# Redesigning an antibody Fv against a Mesorhizobium EthD domain-containing protein

The target, an EthD domain-containing protein from Mesorhizobium: MAKMLVIYKTPADPAAFDRHYFDIHLPLAKQLPGLRRYDVSKRPIVSLSPGEIPYIVATLYFDSLDAIRAAFASEIGKACAVDRRKYAPEDDDVMMLLFDSEAM

The starting Fv, with heavy chain (HC) and light chain (LC) each numbered sequentially: VH: EVQLVESGGGVVQPGGSLRLSCVASGFTFSKYAMNWVRQAPGKGLEWVAFVLSYDGTKYYAESVRGRFTISRDDSKNTVFLQMDSLRPEDTAIYYCAKEGSYSPDGSGSAYFDHWGQGTLVTVSS VL: QSALTQPASVSGSPGQSITISCTGTSSYSISFHSVSWYRQHPGEAPKAIIFDSSKRPSGISNRFSGSKFGNTASLTISGLQAEDEADYYCAAENFFGRMLFGGGTKVTVL

The predicted pose of the binder on its target:
Amino acid sequence: MAKMLVIYKTPADPAAFDRHYFDIHLPLAKQLPGLRRYDVSKRPIVSLSPGEIPYIVATLYFDSLDAIRAAFASEIGKACAVDRRKYAPEDDDVMMLLFDSEAM
Amino acid sequence: EVQLVESGGGVVQPGGSLRLSCVASGFTFSKYAMNWVRQAPGKGLEWVAFVLSYDGTKYYAESVRGRFTISRDDSKNTVFLQMDSLRPEDTAIYYCAKEGSYSPDGSGSAYFDHWGQGTLVTVSS
Amino acid sequence: QSALTQPASVSGSPGQSITISCTGTSSYSISFHSVSWYRQHPGEAPKAIIFDSSKRPSGISNRFSGSKFGNTASLTISGLQAEDEADYYCAAENFFGRMLFGGGTKVTVL
């Protein structure tokens, strides 16, 4: 099982972010080929560490890192990448982390 | 046989406009994303823009965003590049490129499996 | 400035094997991404010779092989021939919805 964590900073206009993300981006991203599960954090996010608290943390689940790569090579994946810039326009607005996971 | 034929290149002054066309044949055009790639004289390849077949989503290199517009007409098997506010650094051969198919086993690839022969755009006074 | 680093030139004698490297930068890692390779003879359009890091399109000789380990992809040309003299470009597929090209490598057959 592999995961993609998508961590958004607080946007300049949270209401506009939420409308686009939930009404446009999320329905599109749910069409990613090979996507098994899509979790989105509820607010508030509780931090036990110093630093900026993320606005939204999304977790996307796939069978493998190769499955994630293939999903984002697809036209739906490209459309997701382009759409993300509409509500999180700067590269620093979002952190994306990809990794395999193993039950311990 | 896949064929991609670009046209519309020429010589223009800075600030001028050109519209490039790429007519496609030998595949189901409406199923594939199309791209423009340019190559300045003596230089390497630079991706310019794509247009998706899925929903017509467009994306541009930073160097051309706001000045260039990609579009497609699936009824004519044609992809276009409208180039406005042209600069000397836009001087290049412009290639039309077709994306390849995705693998059903999840190892998909968006590589450019076919290229046209290119059309030359020269921006000089 | 290319996002992917390639040597400017590589040379070899007929029958030898040569390898062209393609390395991502700290800003543009290719560890995750598939890499494709394109050959361009003088005055001609580029032609895909490797996709998905190691696969060959139909009609491409098995003298061409590709691999990727970590942040570096490699194109190997075995049994070097005069017709292999060309420019070779790597590209990272699907890098945030776009193709990123290396600076190109001129291959000379001595």
């Amino acid at each position: 099982m592999a995961k993609m964590l998508v961590i958004y900073k607080t946007p300049a206009d949270p209401a506009a972010f939420d409308r686009h993300y939930f009404d446009i981006h999320l329905p599109l991203a749910k069409q990613l080929p090979g996507l098994r599960r899509y979790d989105v954090s509820k607010r508030p996010i509780v931090s036990l560490s110093p630093g900026e608290i993320p606005y939204i943390v999304a977790t996307l689940y796939f069978d493998s890192l190769d499955a994630i790569r293939a999903a984002f090579a697809s036209e739906i994946g490209k459309a997701c990448a382009v759409d993300r810039r509409k509500y999180a326009p700067e590269d620093d607005d979002v952190m994306m982390l990809l990794f395999d996971s193993e039950a311990m | 046989e896949v064929q991609l034929v670009e046209s519309g290149g020429g010589v223009v002054q800075p600030g001028g406009s050109l519209r490039l066309s790429c007519v496609a044949s030998g595949f189901t055009f409406s199923k594939y994303a199309m791209n423009w790639v340019r190559q300045a004289p003596g230089k390497g390849l630079e991706w310019v823009a794509f247009v998706l077949s899925y929903d017509g989503t467009k994306y541009y290199a930073e160097s051309v965003r706001g000045r260039f517009t990609i579009s497609r007409d699936d009824s004519k098997n044609t992809v276009f590049l409208q180039m406005d506010s042209l600069r000397p650094e836009d001087t290049a051969i412009y290639y039309c490129a077709k994306e390849g198919s995705y693998s059903p086993d999840g190892s998909g690839s968006a590589y450019f499996d076919h290229w046209g022969q290119g059309t030359l755009v020269t921006v000089s006074s | 400035q290319s996002a992917l680093t390639q040597p400017a030139s590589v040379s070899g004698s007929p029958g030898q094997s040569i390898t062209i490297s393609c390395t991502g930068t700290s800003s543009y890692s290719i560890s995750f991404h598939s890499v494709s390779w394109y050959r361009q003879h003088p005055g001609e359009a580029p032609k895909a010779i490797i996709f998905d890091s190691s696969k060959r399109p139909s009609g491409i000789s098995n003298r061409f092989s590709g691999s990727k380990f970590g942040n570096t992809a490699s194109l190997t040309i075995s049994g070097l021939q005069a017709e292999d003299e060309a420019d070779y470009y790597c590209a990272a597929e699907n890098f945030f919805g776009r193709m990123l090209f290396g600076g190109g490598t001129k291959v000379t057959v001595l």

All structures and binding effects described here were predicted by computation, and none was measured.

Round 1. The replacements HC Y32->S, HC E99->R, LC S34->G and LC G97->K scored far below the starting design, the initial reference. The variant could not be placed reliably on the target. In the reference, HC E99 in CDR-H3 formed a salt bridge with target K78, and LC S34 in CDR-L1 hydrogen-bonded to target R69. Losing both while bringing positive charges near K78 was a plausible cause.

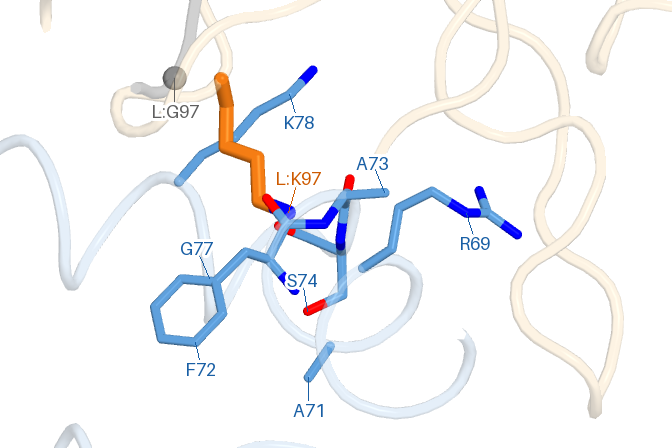
LC G97->K laid onto the reference pose near target A73 and K78, with the old side chain gray, the new one orange and target residues blue. Throughout, dashed lines are the polar contacts of just the one model drawn; the text counts only contacts that most of the models share.

Round 2. With HC Y102->E, HC G108->N and LC N94->T, predicted binding was essentially unchanged, and the reference stayed. HC Y102 in CDR-H3 had rested against target A73 and S74 and hydrogen-bonded to the A73 backbone. Glutamate made no lasting contact, and the other new residues added little. The salt bridge between LC D52 and target R69 also disappeared, suggesting that neither it nor the tyrosine was essential.

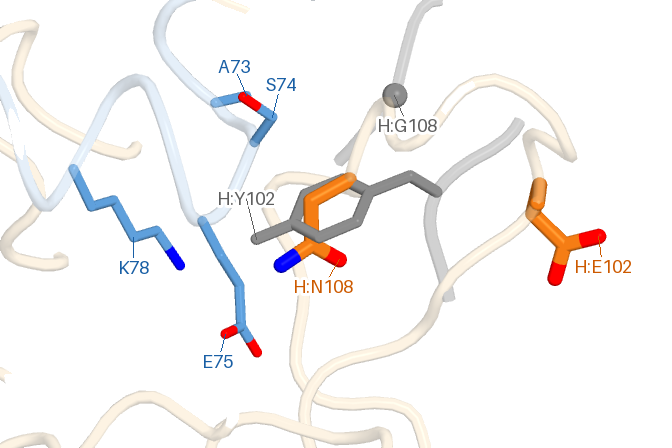
HC Y102->E and G108->N beside target A73, S74, E75 and K78.

Round 3. HC T57->N, HC E99->W and HC S107->D were strongly disfavored by the calculation. HC N57 in CDR-H2 still met target V82, and HC D107 found no partner. HC W99 lay against target K78 and hydrogen-bonded to the A73 backbone, but could not replace the salt bridge. That missing charge pair may have mattered, although HC Y54 also lost its packing against target E75.

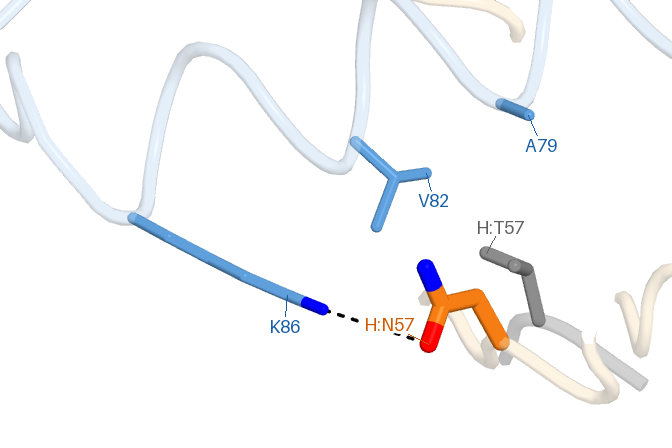
HC T57->N with target A79, V82 and K86.

Round 4. The combination of HC S53->Q, HC D55->P, HC G106->H and LC N94->Y underperformed badly in silico. No dependable binding pose emerged. Of the original residues, only HC S53 in CDR-H2 had been firmly engaged, holding target E75 through backbone and side-chain hydrogen bonds. A longer side chain there, or a proline nearby, could have disturbed the loop's fit.

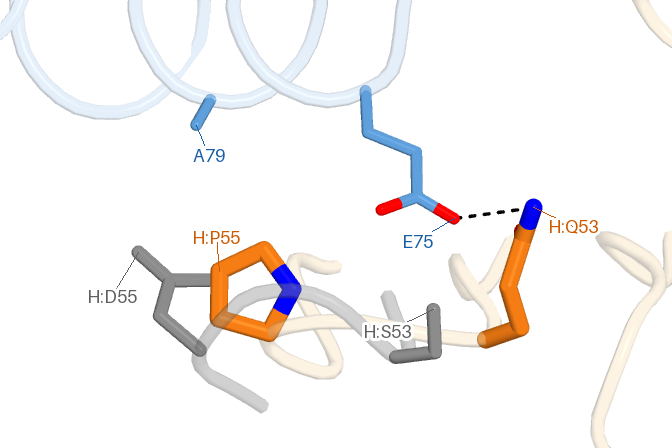
HC S53->Q and D55->P near target E75 and A79.

Round 5. Predicted binding was reduced by HC S53->R, HC S109->E and LC G97->P. HC R53 kept the backbone hydrogen bond to target E75 and added a salt bridge, while LC P97 in CDR-L3 reached target A81 and V82. However, neighboring HC Y54 lost its contact with target L28 and its hydrogen bonds to Q31 and E75. The arginine may have gained its charge pair by displacing the rest of the loop.

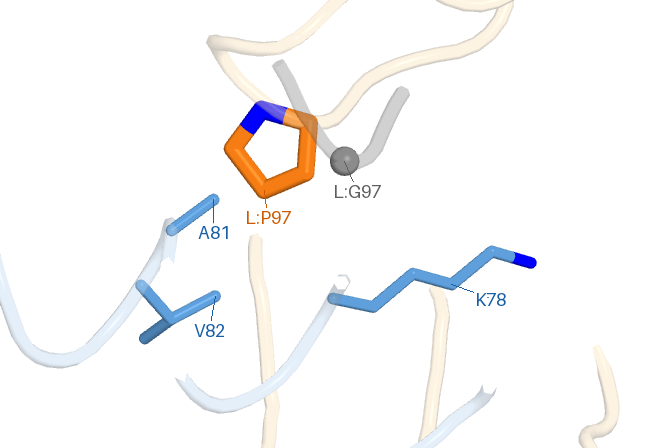
LC G97->P with target K78, A81 and V82.

Round 6. A variant carrying HC Y59->T, HC S109->A and LC F32->V was inferior by the score. HC T59 in CDR-H2 still touched target V82 but lacked the tyrosine's packing and hydrogen bond with R85. In CDR-L1, LC F32 had covered target L65, I68, R69 and L98, whereas valine offered only a backbone hydrogen bond to R69. Either shortened side chain could have accounted for the decline.

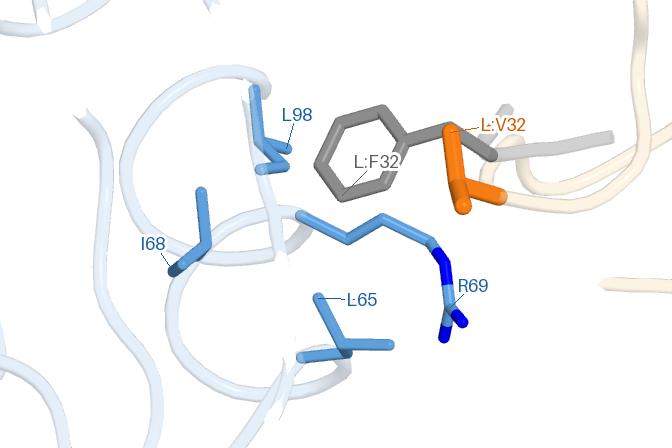
LC F32->V facing target L65, I68, R69 and L98.

Round 7. HC A33->D, HC Y59->H, HC G108->Y and LC F32->Y together scored far below the reference. The modelled complex was too uncertain to read new contacts from. HC A33 in CDR-H1 had hydrogen-bonded to target E75 through its backbone, so aspartate there probably put two negative charges close together. The other replacements could also have contributed.

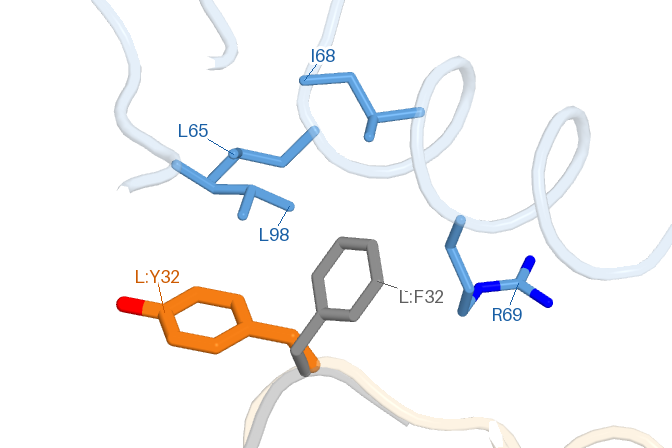
LC F32->Y laid onto the reference pose beside target L65, I68, R69 and L98.

Round 8. The calculation disfavored HC Y102->E, HC S109->V and LC F32->G. With no side chain, LC G32 only grazed target R69 and left the hydrophobic patch around L65 uncovered. HC F50 lost contact with target K78, although LC F96 reached R84 and D91. Since HC Y102->E had been tolerated in round 2, the missing phenylalanine was a likelier culprit.

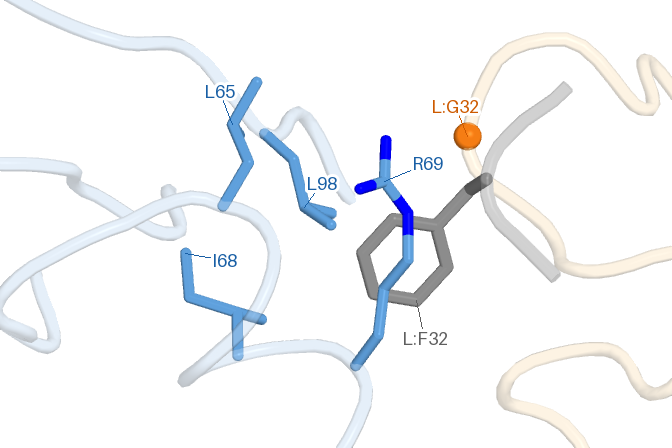
LC F32->G with target L65, I68, R69 and L98.

Round 9. Predicted binding fell sharply with HC T57->S, HC Y102->V, HC S109->G and LC F32->R. HC S57 preserved the contact with target V82, but HC V102 merely brushed S74, and HC F50 again lost K78. LC R32 made only glancing contact with target L65 and R69. A positive side chain seemed poorly suited to a greasy patch bordered by another arginine.

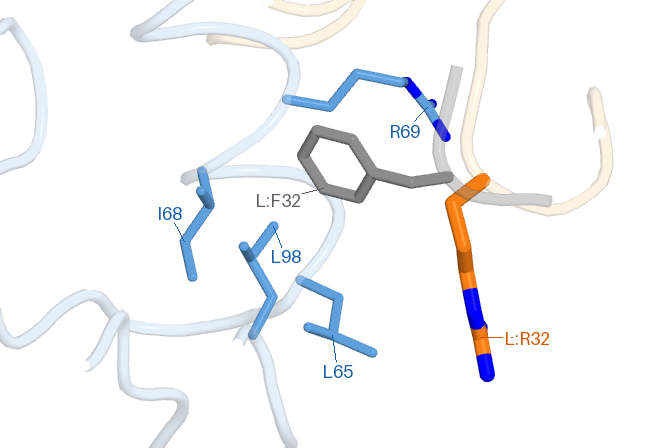
LC F32->R near target L65, I68, R69 and L98.

Round 10. HC Y54->I and HC K58->Q, both in CDR-H2, outperformed the reference in silico, and this variant took its place. HC I54 kept the backbone hydrogen bond to target E75 and nestled against E75 and I76, giving up the tyrosine's reach to L28 and Q31. HC Q58, like the lysine, hardly touched target V82. A compact hydrophobe may have fitted the helix better, or removing a positive charge may have helped near a basic surface; the contacts did not settle it.

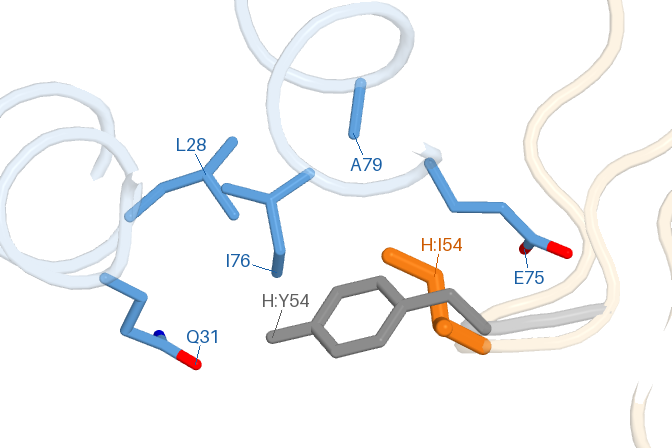
HC Y54->I with target L28, Q31, E75, I76 and A79.

Round 11. HC S107->E, HC G108->Y and LC G97->A scored about level with the reference and were not kept. HC Y108 in CDR-H3 settled against target P33 and S74, but HC Y102 lost its packing on A73 and S74, so one tyrosine seemed to stand in for the other. HC E107 had no steady partner, and LC A97 only skimmed target K78 and A81.

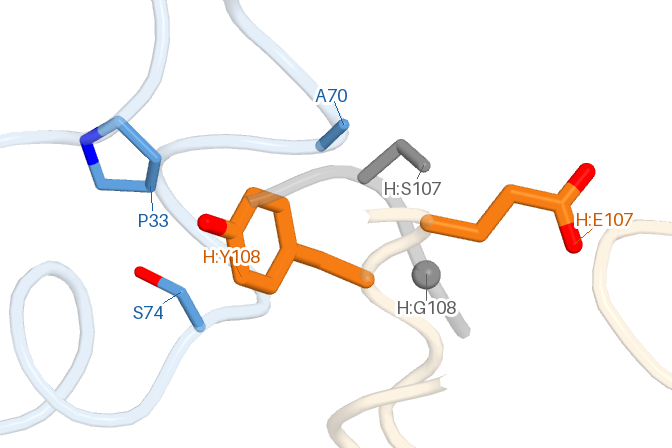
HC G108->Y and S107->E near target P33, A70 and S74.

Round 12. The set HC F50->S, HC S53->E and LC G97->A was far inferior by the score. It yielded no trustworthy pose. Serine removed the CDR-H2 ring that had lain across target K78 and V82, and HC E53 put an acid where a hydroxyl had bonded to target E75. Lost packing and charge repulsion were both plausible, given that LC G97->A had just been tolerated.

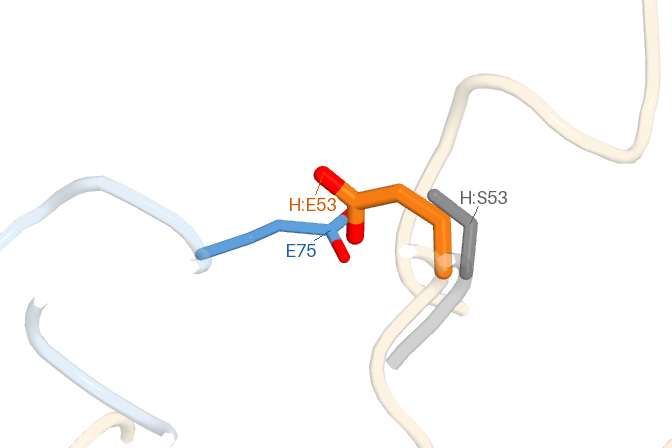
HC S53->E laid onto the reference pose next to target E75.

Round 13. HC S53->N, HC D105->E, HC G106->Y and LC F96->P greatly reduced predicted binding. HC N53 retained the backbone hydrogen bond to target E75 but not the side-chain one. In CDR-L3, LC P96 met target A81 and V82 but lost the phenylalanine's contact with M96. The new CDR-H3 residues found no partners. HC A33, F50 and Y102 also lost packing, suggesting a general loosening.

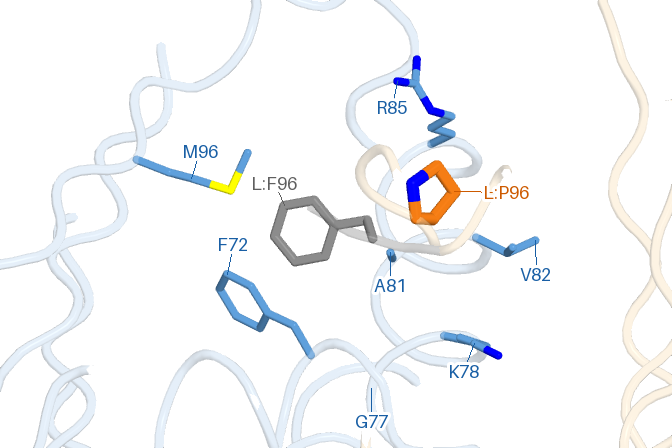
LC F96->P with target A81, V82, R85 and M96 among the surrounding residues.

Round 14. HC S101->G, LC E93->L and LC G97->A were favored by the calculation, giving a new reference. In CDR-L3, LC L93 kept the glutamate's contact with target A73 and extended to K78, while LC A97 now pressed against K78 too. Lysine has a long hydrocarbon stem, which these nonpolar groups probably helped bury. HC G101 made no steady contact, and HC Y102 lost its packing against target A73 and S74. No single replacement could be credited.

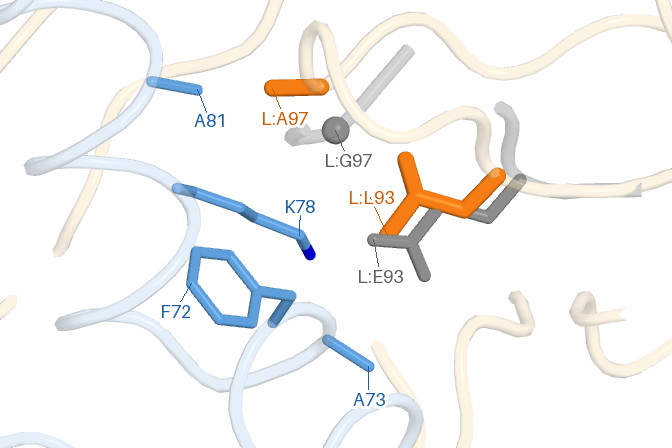
LC E93->L and G97->A around target F72, A73, K78 and A81.

Round 15. With HC Y102->K, HC S107->K and LC F32->G, the design scored below the reference. In that reference, HC Y102 hydrogen-bonded to target E75, HC S107 touched A70 and LC F32 leaned on L65. Neither lysine found a firm partner, and LC G32 made only a backbone hydrogen bond to target R69. LC A97 also lost K78. Uncovering L65 again looked costly, though the added positive charges may have shared the blame.

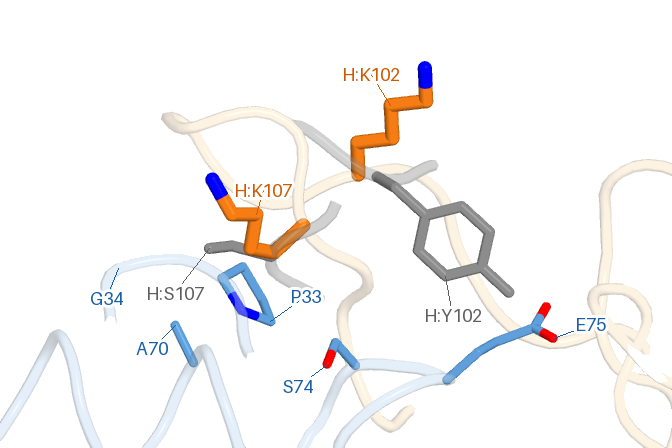
HC S107->K and Y102->K near target P33, A70, S74 and E75.

Round 16. HC Y102->R, LC S34->L, LC L93->S and LC F96->R underperformed in silico. LC R96 formed a salt bridge with target D91, but it lost M96 and sat close to the like charges of R84 and R85. LC S93 no longer reached target A73 or K78, LC L34 could not hydrogen-bond to R69, and HC R102 lost the bond to E75. These losses apparently outweighed the new salt bridge.

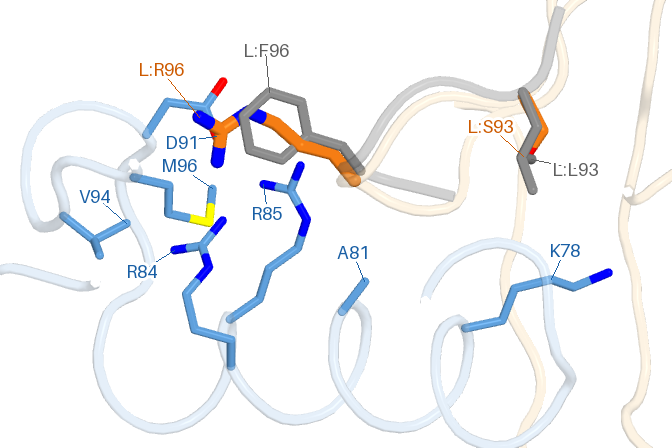
LC F96->R and L93->S with target K78, R84, R85, D91 and M96.

Round 17. HC E99->D, HC G108->S, LC Y28->D and LC S53->N left predicted binding about the same, so the reference remained. The shorter HC D99 still paired with target K78, suggesting that charge mattered more than length there. HC S108 lost the glycine's backbone hydrogen bond with target A70, while HC Y102 gained contact with P33 and S74. Neither LC position engaged the target before or after.

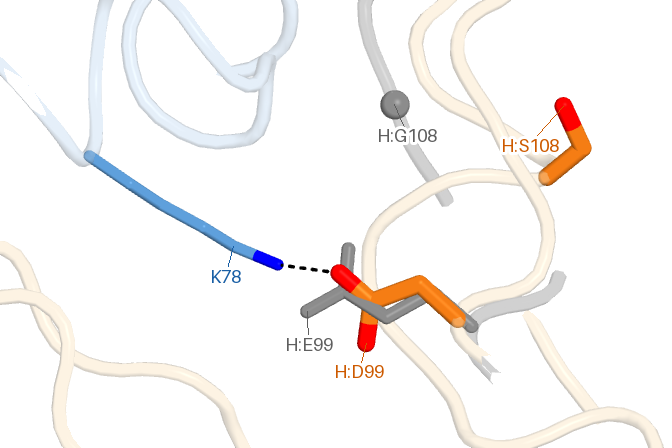
HC G108->S and E99->D with target K78, the old binder laid onto the new pose.

Round 18. Predicted binding was improved by HC S107->E, HC G108->Y, LC F32->L and LC H33->L, and the variant became the reference. HC E107 formed a salt bridge with target R69, despite lying near the acidic D66. HC Y108 traded the backbone bond with target A70 for packing along A73, S74 and E75. LC L32 covered target L65 and L98, LC L33 stayed peripheral, and LC F95 gained contact with R69. The same HC pair had brought no gain in round 11, so any benefit probably depended on the surrounding changes.

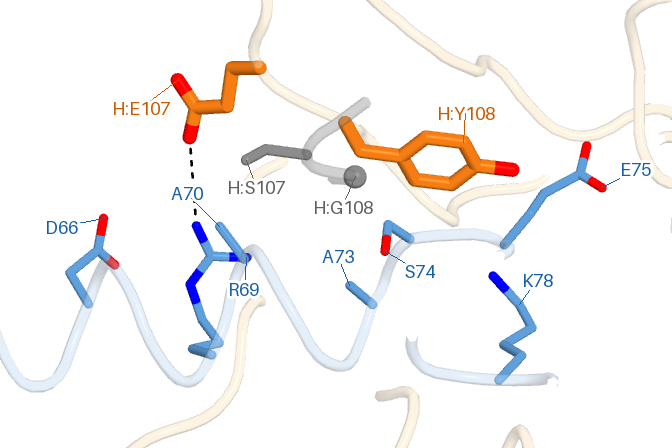
HC G108->Y and S107->E with target D66, R69, A73, S74 and E75.

The round 18 design was the best overall, scoring far above the start with a confidently predicted interface. It carried HC Y54->I, K58->Q, S101->G, S107->E and G108->Y, plus LC F32->L, H33->L, E93->L and G97->A.

Its sequence: VH: EVQLVESGGGVVQPGGSLRLSCVASGFTFSKYAMNWVRQAPGKGLEWVAFVLSIDGTQYYAESVRGRFTISRDDSKNTVFLQMDSLRPEDTAIYYCAKEGGYSPDGEYSAYFDHWGQGTLVTVSS VL: QSALTQPASVSGSPGQSITISCTGTSSYSISLLSVSWYRQHPGEAPKAIIFDSSKRPSGISNRFSGSKFGNTASLTISGLQAEDEADYYCAALNFFARMLFGGGTKVTVL

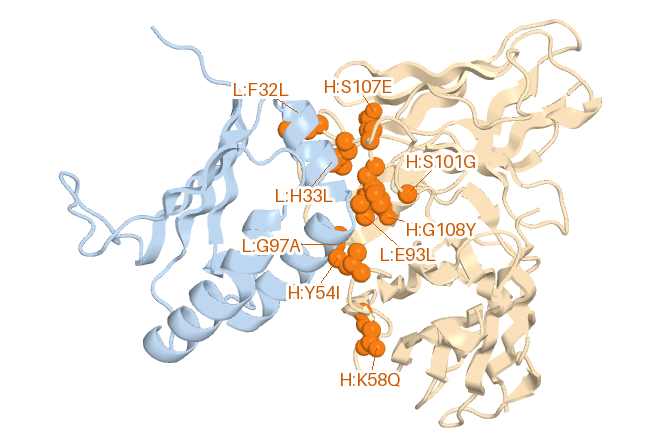
The whole final complex, with the target pale blue, the binder pale orange and side chains that differ from the start as orange spheres.

The predictions favored a binder that gripped the target's helices around E75, K78 and R69, although replacements always came in groups and individual roles remain inferences. Target E75 was held by the backbones of HC A33, S53 and I54 and by the small hydroxyl side chain of HC S53. Target K78 suited an acid at HC 99, either E or D, with nonpolar HC F50, HC L52, LC L93 and LC A97 around it. Target R69 took a hydrogen bond from LC S34 and, in the final design, a salt bridge from HC E107.

Around these anchors, the calculation favored hydrophobic cover: leucine or phenylalanine at LC 32 for target L65 and L98, LC F95 for I68 and F72, LC F96 for M96, and HC I54 for I76. Tyrosines served at HC 59 against target V82 and R85, and at HC 108 along A73 to E75.

The changes to avoid, by these predictions, were longer side chains at HC 53, acids at HC 33 or 53 beside target E75, and loss of the acid at HC 99. Small or charged residues at LC 32 also appeared only in disfavored designs, as did new positive charges facing target R69, K78, R84 or R85.